# Reading a nanobody interface on a YgaB family protein

Target, a YgaB family protein from Ectobacillus (possibly one domain of it): MNEFDRLVEAQLKTMDQLLDLQTTLERYQIAFRTGEDVAEKILDTKQQLQGIQELFEIQTKQIIESFERDQAVHT
Binder, the starting nanobody: QVQLVESGGGLVQAGGSLRLSCGASGTITDIDLFGWYRQASGKQRELVASILGEDAPSYADSVKGRFTISRDNAKNTVYLQMNSLKPEDTAVYYCKAIQLEGRKFYQYWGQGTQVTVSS

Co-folded model of the target and the binder:
């Protein structure tokens, strides 16, 4: 499996986790509105979302750079 | 739980070199991303270099060709080799690690090491 395919596979794993965290945040926000003591969990989940979004962006940059390196080699 | 400790910062003249180290507690083979970030006084923290997995490095345009990120699994250490340093590289440098394990996301920051480049 080449570099591009490895990077894309890793980004799909990251996407799955991002979606899970978004679902978790929505559930905590509903619980908060019904009076549950989840403010700290909301903050933690938002911080995790920020971090995983950053990971996703880094992976995107690496995928683009991998494609551009292949273009430079083949021209 | 992973702890990160940066070292190797200091004062250096322009054109000089420094090698930053980021030592990790525990095994680093499970880490999905290592990154070096820097924050100059009065500025936002920026990503300088990253390595995805074992061998996928990437660099900010401002440091390409001058900086090299690498990892040594035997020493549980990630390095940033900084060559041809410029005063604009002056900042606190931070190491970051990201781990995806099953359905859990972990991120870890070091405390930072100061790099000062004099003209």

Residues are numbered sequentially along each chain shown, not by an antibody scheme.

The site lies on helices of the target. Its middle is greasy, with Ile52, Leu55 and Ile58. Around these sit polar residues such as Gln17, Gln48 and Gln62, and the acids Glu54 and Glu65. In the starting binder, Leu33 and the third CDR loop cover the greasy middle, Lys96 forms a salt bridge with the target's Glu54, and the second CDR loop lies near Gln62 and Glu65.

The structures are all predicted, and each effect comes from comparing modelled interfaces, not from a laboratory measurement.

Each mutant below is compared with the parent, the best design so far. An edit is carried forward only when the parent changes.

## 1. Lys96His

If Lys96His went into the binder, would the complex with the target be more or less stable?

Less stable, by prediction, so the parent stays. Lys96, in the third CDR loop, forms a salt bridge with the target's Glu54. The mutant's pose is too uncertain to show what His96 does instead. A likely reason is charge: histidine is mostly neutral at ordinary pH, so it is a less dependable partner for an acid.

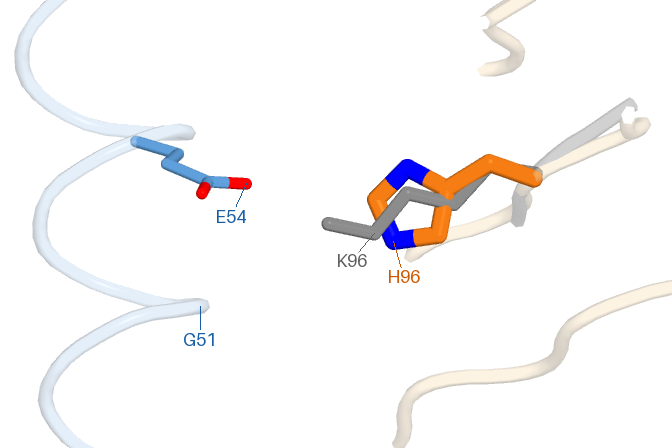
Close-up of Lys96His near the target's Gly51 and Glu54, with the old side chain in gray, the new one in orange and target residues in blue. The close-ups each come from a single predicted structure, whose polar contacts are dashed; the text counts only contacts that most of the models share.

## 2. Phe105Trp

Does Phe105Trp compromise recognition of the target?

Yes, recognition is predicted to be compromised, and the parent is kept. Phe105, also in the third CDR loop, rests against the target's Gln48, Gly51 and Ile52. The model does not place Trp105 reliably, so the contacts cannot explain the loss. Tryptophan is larger, and this parent may not have room for it.

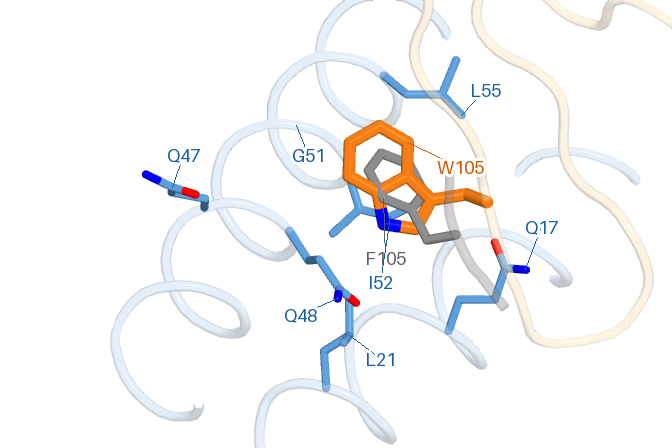
Close-up of Phe105Trp, with the target's Gln48, Gly51, Ile52 and Leu55 among the residues drawn.

## 3. Ser50Thr, Ile98Arg and Leu100Phe

Does the Ser50Thr, Ile98Arg and Leu100Phe variant weaken or strengthen the association of the binder with the target?

It weakens it, according to the model, and the parent does not change. Ser50 only grazes the target's Ile58 and Gln62. Ile98 lies against Leu55, and Leu100 against Thr14, Gln17 and Leu55. None of the new side chains has a trustworthy position. Placing a charged arginine beside greasy Leu55 may be part of the cost, but the three edits cannot be separated.

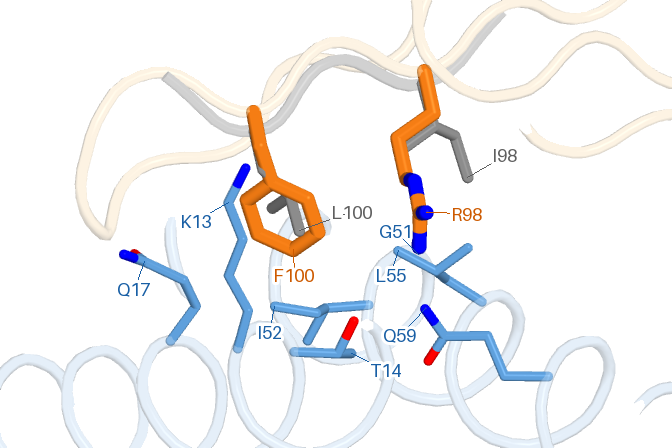
Close-up of Leu100Phe and Ile98Arg, laid onto the earlier design's pose, near the target's Gln17, Ile52 and Leu55.

## 4. Ser58Gly

If Ser58Gly went into the binder, would the complex with the target be more or less stable?

Much more stable, by prediction, and this mutant becomes the parent. That is surprising from the contacts alone. Ser58, in the second CDR loop, touches the target's Gln62 and hydrogen-bonds to Glu65, while Gly58 keeps only a light touch on Gln62. The backbone hydrogen bond from the binder's Ala56 to Gln62 also goes. In return, the binder's Asp55 gains a salt bridge with the target's Arg6. Perhaps the smaller residue lets the loop settle closer, though the contacts do not prove it.

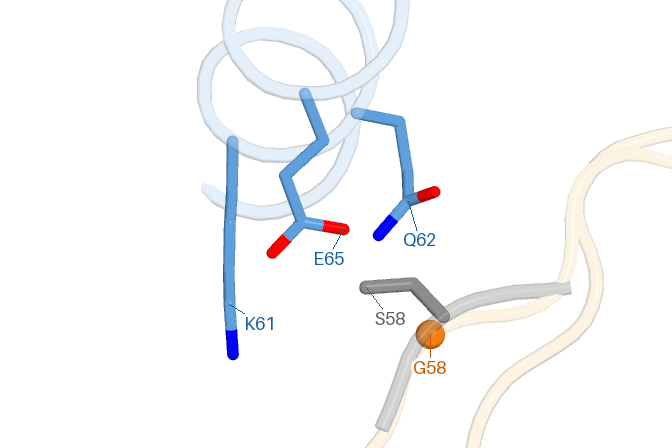
Close-up of Ser58Gly near the target's Lys61, Gln62 and Glu65.

## 5. Phe105Trp, in the new parent

Does Phe105Trp compromise recognition of the target now that residue 58 is glycine?

Yes, recognition is predicted to be badly compromised, so the parent stays. Phe105 still sits against the target's Gln48, Gly51 and Ile52, and Trp105 again lacks a reliable pose. The extra bulk may still be poorly accommodated; Ser58Gly has not made this edit acceptable.

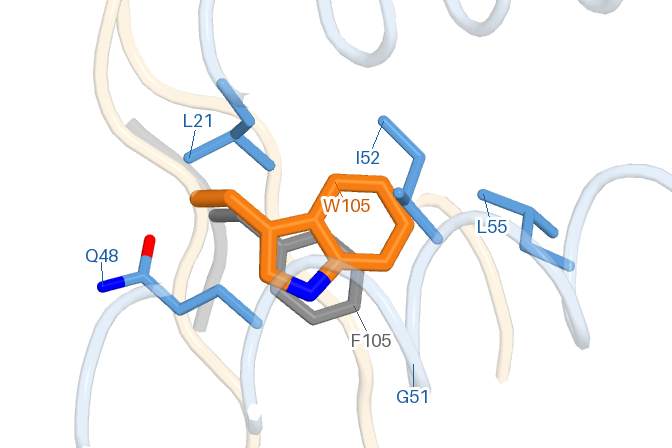
Close-up of Phe105Trp in the Gly58 parent, with the target's Gln48, Gly51, Ile52 and Leu55 among the residues drawn.

## 6. Ala56Asn, Lys96Asn and Gln107Thr

Does the Ala56Asn, Lys96Asn and Gln107Thr variant weaken or strengthen the association of the binder with the target?

It is predicted to weaken it greatly, and the parent is retained. In the parent, Ala56 lies loosely near the target's Glu3, Leu7 and Gln62, Lys96 pairs with Glu54, and Gln107 skims Gln47, Gln48 and Gly51. The mutant's pose is unreliable at all three positions. Neutral asparagine cannot replace lysine's salt bridge, which probably hurts, but the shares of the three edits are unknown.

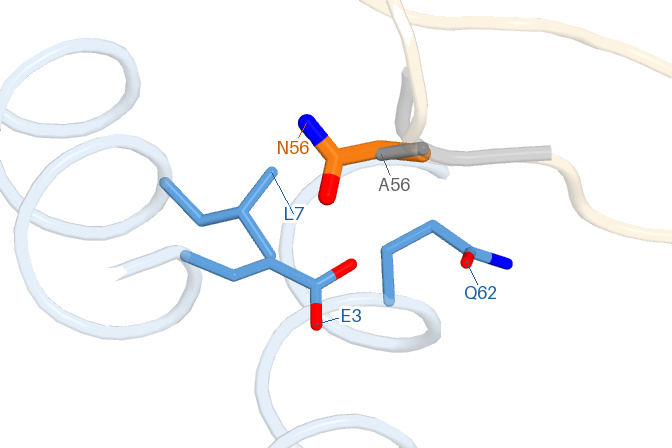
Close-up of Ala56Asn, laid onto the earlier design's pose, near the target's Glu3, Leu7 and Gln62.

## 7. Gln107Thr

If Gln107Thr went into the binder by itself, would the complex with the target be more or less stable?

Less stable, the model suggests, and the parent carries on. Gln107, near the end of the third CDR loop, makes slight contact with the target's Gln47, Gln48 and Gly51. Thr107 makes no lasting contact with the target. Threonine is shorter, so it probably cannot reach as far.

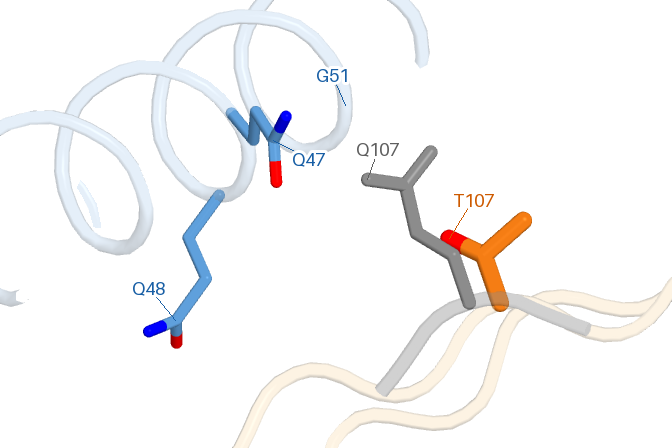
Close-up of Gln107Thr near the target's Gln47, Gln48 and Gly51.

## 8. Leu33Glu, Ser50Tyr and Phe105Glu

Do Leu33Glu, Ser50Tyr and Phe105Glu compromise recognition of the target?

Yes, recognition is predicted to be severely compromised, leaving the parent in place. Leu33, in the first CDR loop, covers the target's Leu55 and Ile58. Ser50 lightly meets Ile58, and Phe105 lies on Gln48, Gly51 and Ile52. The mutant has no dependable pose. Two of the edits put an acid where a greasy side chain had greasy neighbors, a plausible source of trouble, though no single edit can be blamed.

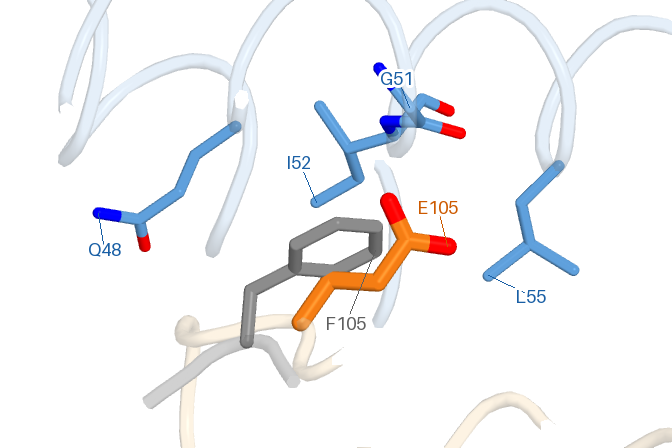
Close-up of Phe105Glu, laid onto the earlier design's pose, near the target's Gln48, Gly51, Ile52 and Leu55.

## 9. Gly58His

Does the Gly58His variant weaken or strengthen the association of the binder with the target?

It weakens it greatly, by prediction, so Gly58 remains in the parent. Gly58 has only a faint contact with the target's Gln62, and His58 cannot be placed with confidence. Size offers a simple reading: this spot improved when serine shrank to glycine and suffers when a bulky ring arrives.

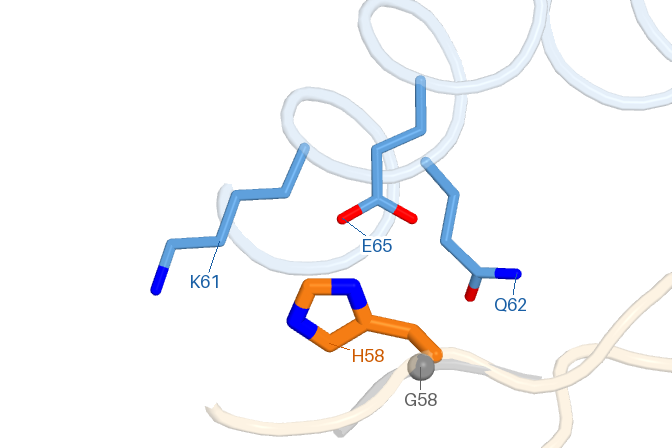
Close-up of Gly58His near the target's Lys61, Gln62 and Glu65.

## 10. Ala56Ser, Lys104Arg and Phe105Trp

If Ala56Ser, Lys104Arg and Phe105Trp went into the binder together, would the complex with the target be more or less stable?

More stable, by prediction, and all three edits enter the parent. Ala56 and Lys104 barely met the target before. Now Ser56 makes a backbone hydrogen bond to Gln62, while Arg104 forms a salt bridge with Asp44 and lies along Gln48. Trp105 covers Gln17, Gln48, Ile52 and Leu55, and its backbone hydrogen-bonds to Gln48. The binder's Gln107 also gains contacts with Gln50 and Gly51, while Tyr37, Ile98 and Leu100 lose some packing.

Trp105 did poorly alone in both earlier parents, so its new neighbors may help to hold it. The gain belongs to the set, not to any one edit.

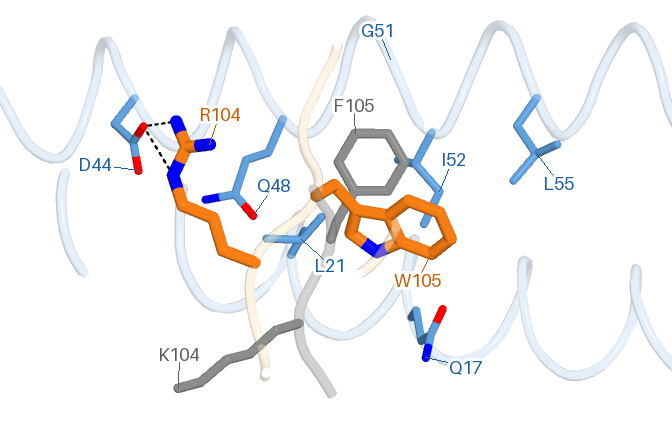
Close-up of Phe105Trp and Lys104Arg, with the target's Gln17, Asp44, Gln48, Ile52 and Leu55 among the residues drawn.

## 11. Asp32Glu, Leu33Phe and Gly58Gln

Do Asp32Glu, Leu33Phe and Gly58Gln compromise recognition of the target?

Yes, recognition is predicted to be heavily compromised, and the parent is unchanged. In the parent, Asp32 brushes the target's Leu55, Leu33 sits against Ile58, and Gly58 makes a backbone hydrogen bond to Gln62. The replacements have no reliable pose. Added bulk at 58 is a likely contributor, since histidine alone also did badly there, but the effects at 32 and 33 remain tangled.

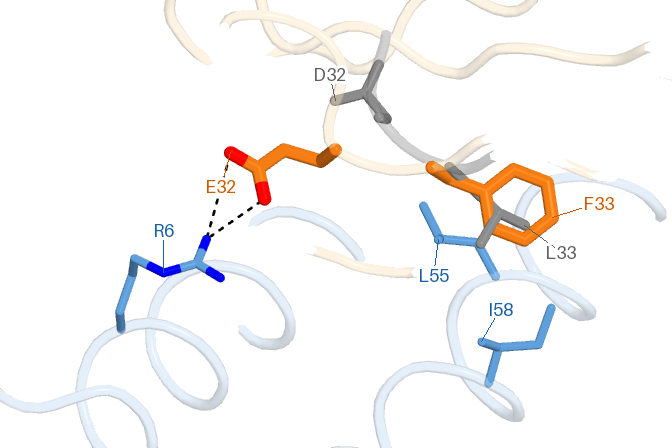
Close-up of Leu33Phe and Asp32Glu near the target's Arg6, Leu55 and Ile58.

## 12. Leu33Val

Does the Leu33Val variant weaken or strengthen the association of the binder with the target?

It is predicted to weaken it greatly, so Leu33 stays in the parent. Leu33 rests on the target's Ile58, while the pose of Val33 is uncertain. Valine is also greasy but smaller, so it may fill the space less well. That is a modest change for so large an effect, and the contacts do not fully account for it.

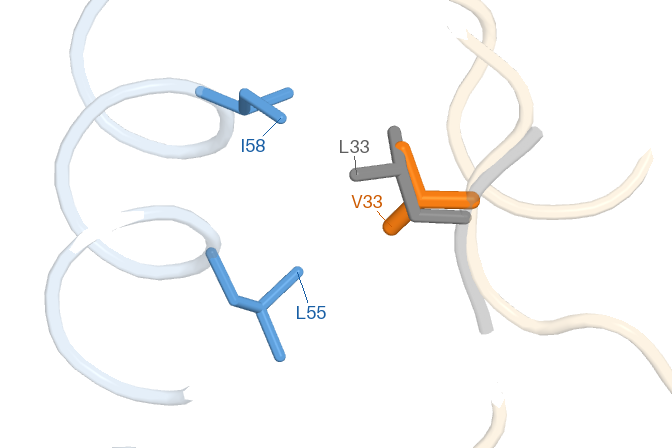
Close-up of Leu33Val near the target's Leu55 and Ile58.

## 13. Pro57Leu, Tyr59Val and Arg104Ile

If Pro57Leu, Tyr59Val and Arg104Ile went into the binder, would the complex with the target be more or less stable?

Much less stable, the model predicts, and the parent holds. Pro57 touches the target's Gln62 only lightly, Tyr59 makes a backbone hydrogen bond to Lys61, and Arg104 pairs with Asp44 while covering part of Gln48. No replacement has a trustworthy pose. Isoleucine has no charge to offer Asp44, which probably matters, but the three edits cannot be told apart.

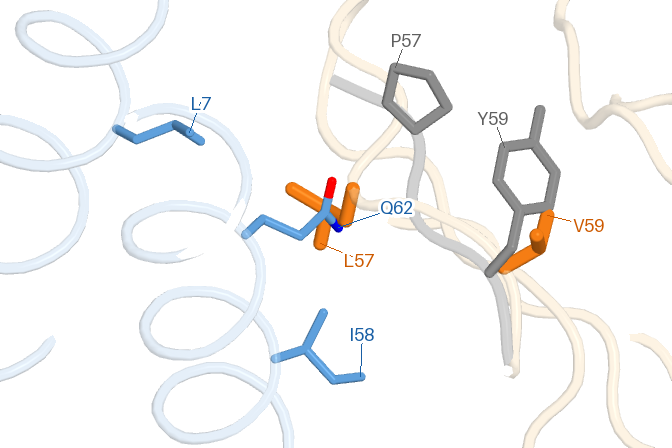
Close-up of Pro57Leu and Tyr59Val, laid onto the earlier design's pose, near the target's Leu7, Ile58 and Gln62.

## 14. Asp32Gln

Does Asp32Gln compromise recognition of the target?

No, recognition is predicted to improve, and the mutant becomes the parent. Asp32, in the first CDR loop, has only a passing contact with the target's Leu55, whereas Gln32 lies firmly against it. Glutamine is longer and uncharged, which likely suits a greasy neighbor better than a short acid.

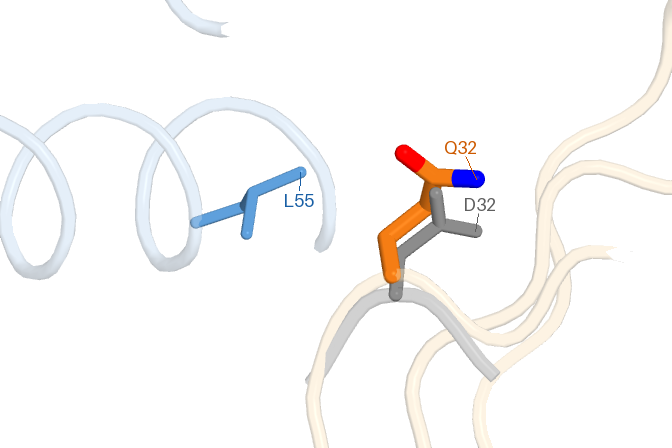
Close-up of Asp32Gln near the target's Leu55.

## 15. Thr29Asp

Does the Thr29Asp variant weaken or strengthen the association of the binder with the target?

It does neither, by prediction, and the parent is kept. Residue 29 is in the first CDR loop, but neither threonine nor aspartate makes a lasting contact with the target there. Even a new charge probably matters little at such a distance.

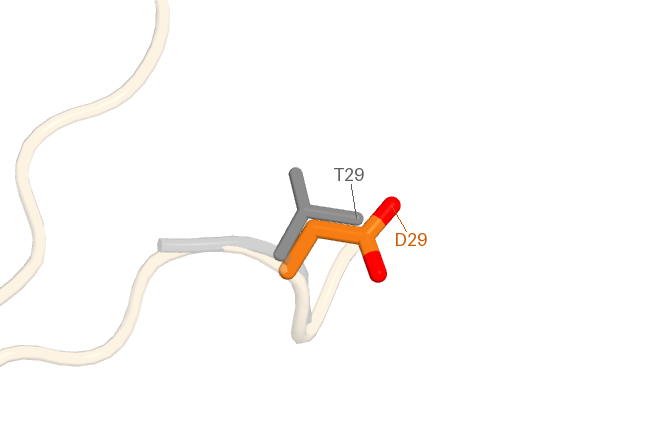
Close-up of Thr29Asp, where no target residue is close enough to be drawn.

## 16. Gly58Leu, Tyr59Trp and Ile98Val

If Gly58Leu, Tyr59Trp and Ile98Val went into the binder, would the complex with the target be more or less stable?

Much less stable, by prediction, so the parent stays. Leu58 does find a new neighbor in the target's Lys61, but Trp59 lacks the backbone hydrogen bond to Lys61 that Tyr59 made. Val98 keeps a slight touch on Leu55 and loses those Ile98 had with Gly51 and Glu54. Hydrogen bonds from the binder's Ser50 to Gln62 and from Gln107 to the backbone of Gln47 vanish too. Bulk at 58 may again disturb the loop, though the edits came together.

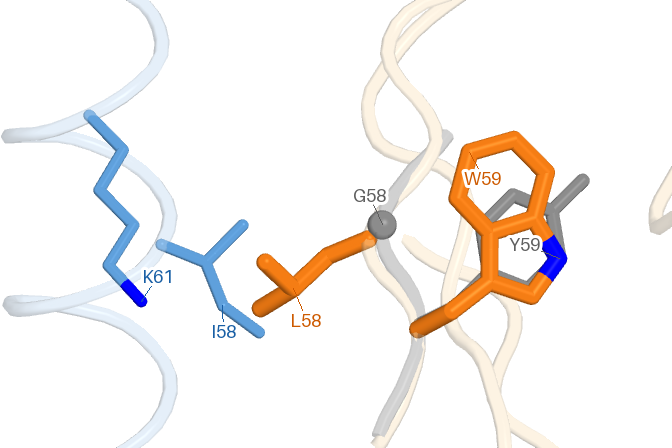
Close-up of Gly58Leu and Tyr59Trp near the target's Ile58 and Lys61, with the old binder laid onto the new pose.

## 17. Ile28Thr

Does Ile28Thr compromise recognition of the target?

No, recognition is predicted to be essentially unaffected, and the parent does not change. Neither Ile28 nor Thr28 makes steady contact with the target. Trading a greasy side chain for a polar one probably matters little this far from the interface.

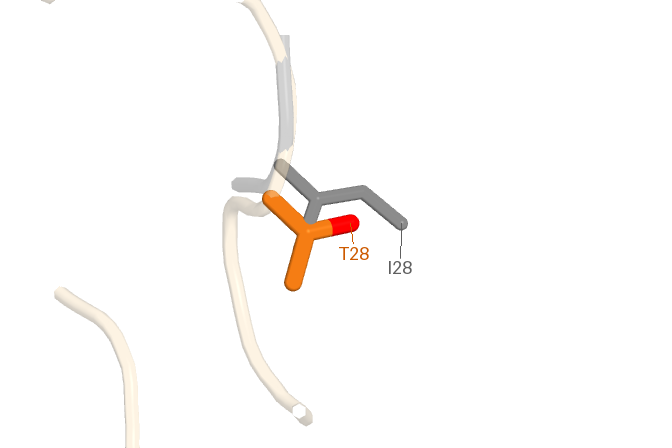
Close-up of Ile28Thr, where no target residue is close enough to be drawn.

## 18. Trp105Phe

Does the Trp105Phe variant weaken or strengthen the association of the binder with the target?

It weakens it, by prediction, and Trp105 is retained. Phe105 still meets the target's Gln17 and Ile52, but it loses Gln48 and Leu55, along with the backbone hydrogen bond to Gln48. The binder's Gln107 also loses its hydrogen bond to the backbone of Gln47. The smaller ring probably covers less of the surface. In this parent, then, tryptophan is favored, the reverse of the first two comparisons.

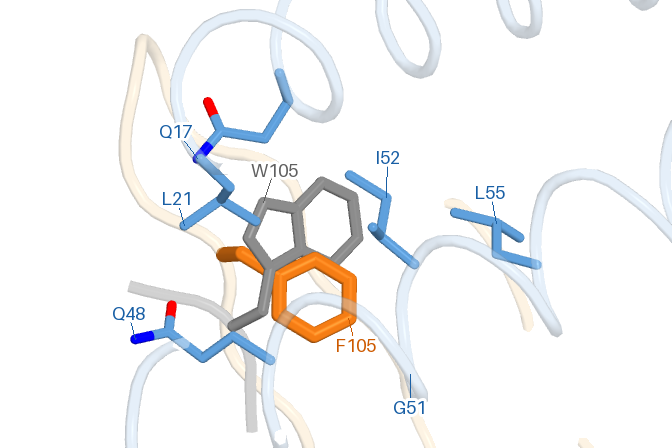
Close-up of Trp105Phe, with the target's Gln17, Gln48, Ile52 and Leu55 among the residues drawn.

## The final design

The best design is the parent that emerged from the Asp32Gln mutant. It carries Asp32Gln, Ala56Ser, Ser58Gly, Lys104Arg and Phe105Trp, and is predicted to bind far better than the starting nanobody.

Final binder: QVQLVESGGGLVQAGGSLRLSCGASGTITDIQLFGWYRQASGKQRELVASILGEDSPGYADSVKGRFTISRDNAKNTVYLQMNSLKPEDTAVYYCKAIQLEGRRWYQYWGQGTQVTVSS

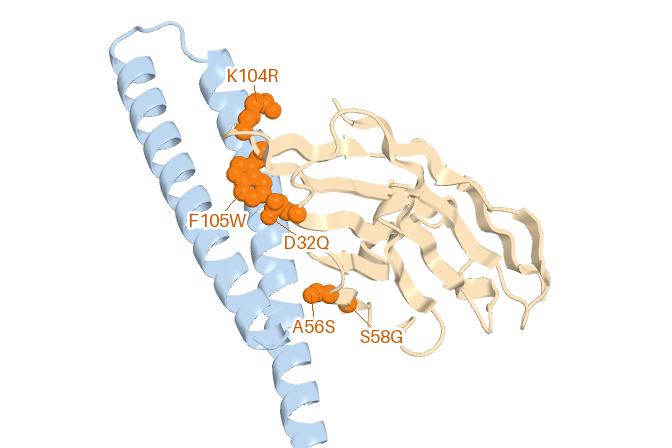
The whole final complex, with the target in pale blue, the binder in pale orange and the side chains that differ from the start as orange spheres.

## What this target wants from a binder

The predictions favor greasy or neutral side chains over the target's Ile52, Leu55 and Ile58. Leucine suits binder position 33, where even valine alone costs a great deal. Glutamine at 32 is preferred to aspartate. Tryptophan at 105 gives broad cover, but only alongside Ser56 and Arg104 has it done well. Acids at 33 and 105 look unwise, though they were tried only together.

Around that middle, the target's acids call for positive charge. Lysine at 96 matches Glu54, and histidine is a poorer substitute. Arginine at 104 matches Asp44, though its own share of the gain was never isolated. Glutamine at 107 reaches the Gln47 region in a way that threonine does not.

Near Gln62, position 58 should stay small: glycine is favored over serine and histidine, and the groups containing glutamine or leucine there also did badly. Positions 57 and 59 are best left alone until their edits are tested singly. Positions 28 and 29 seem to matter little, so they are poor places to look for a gain.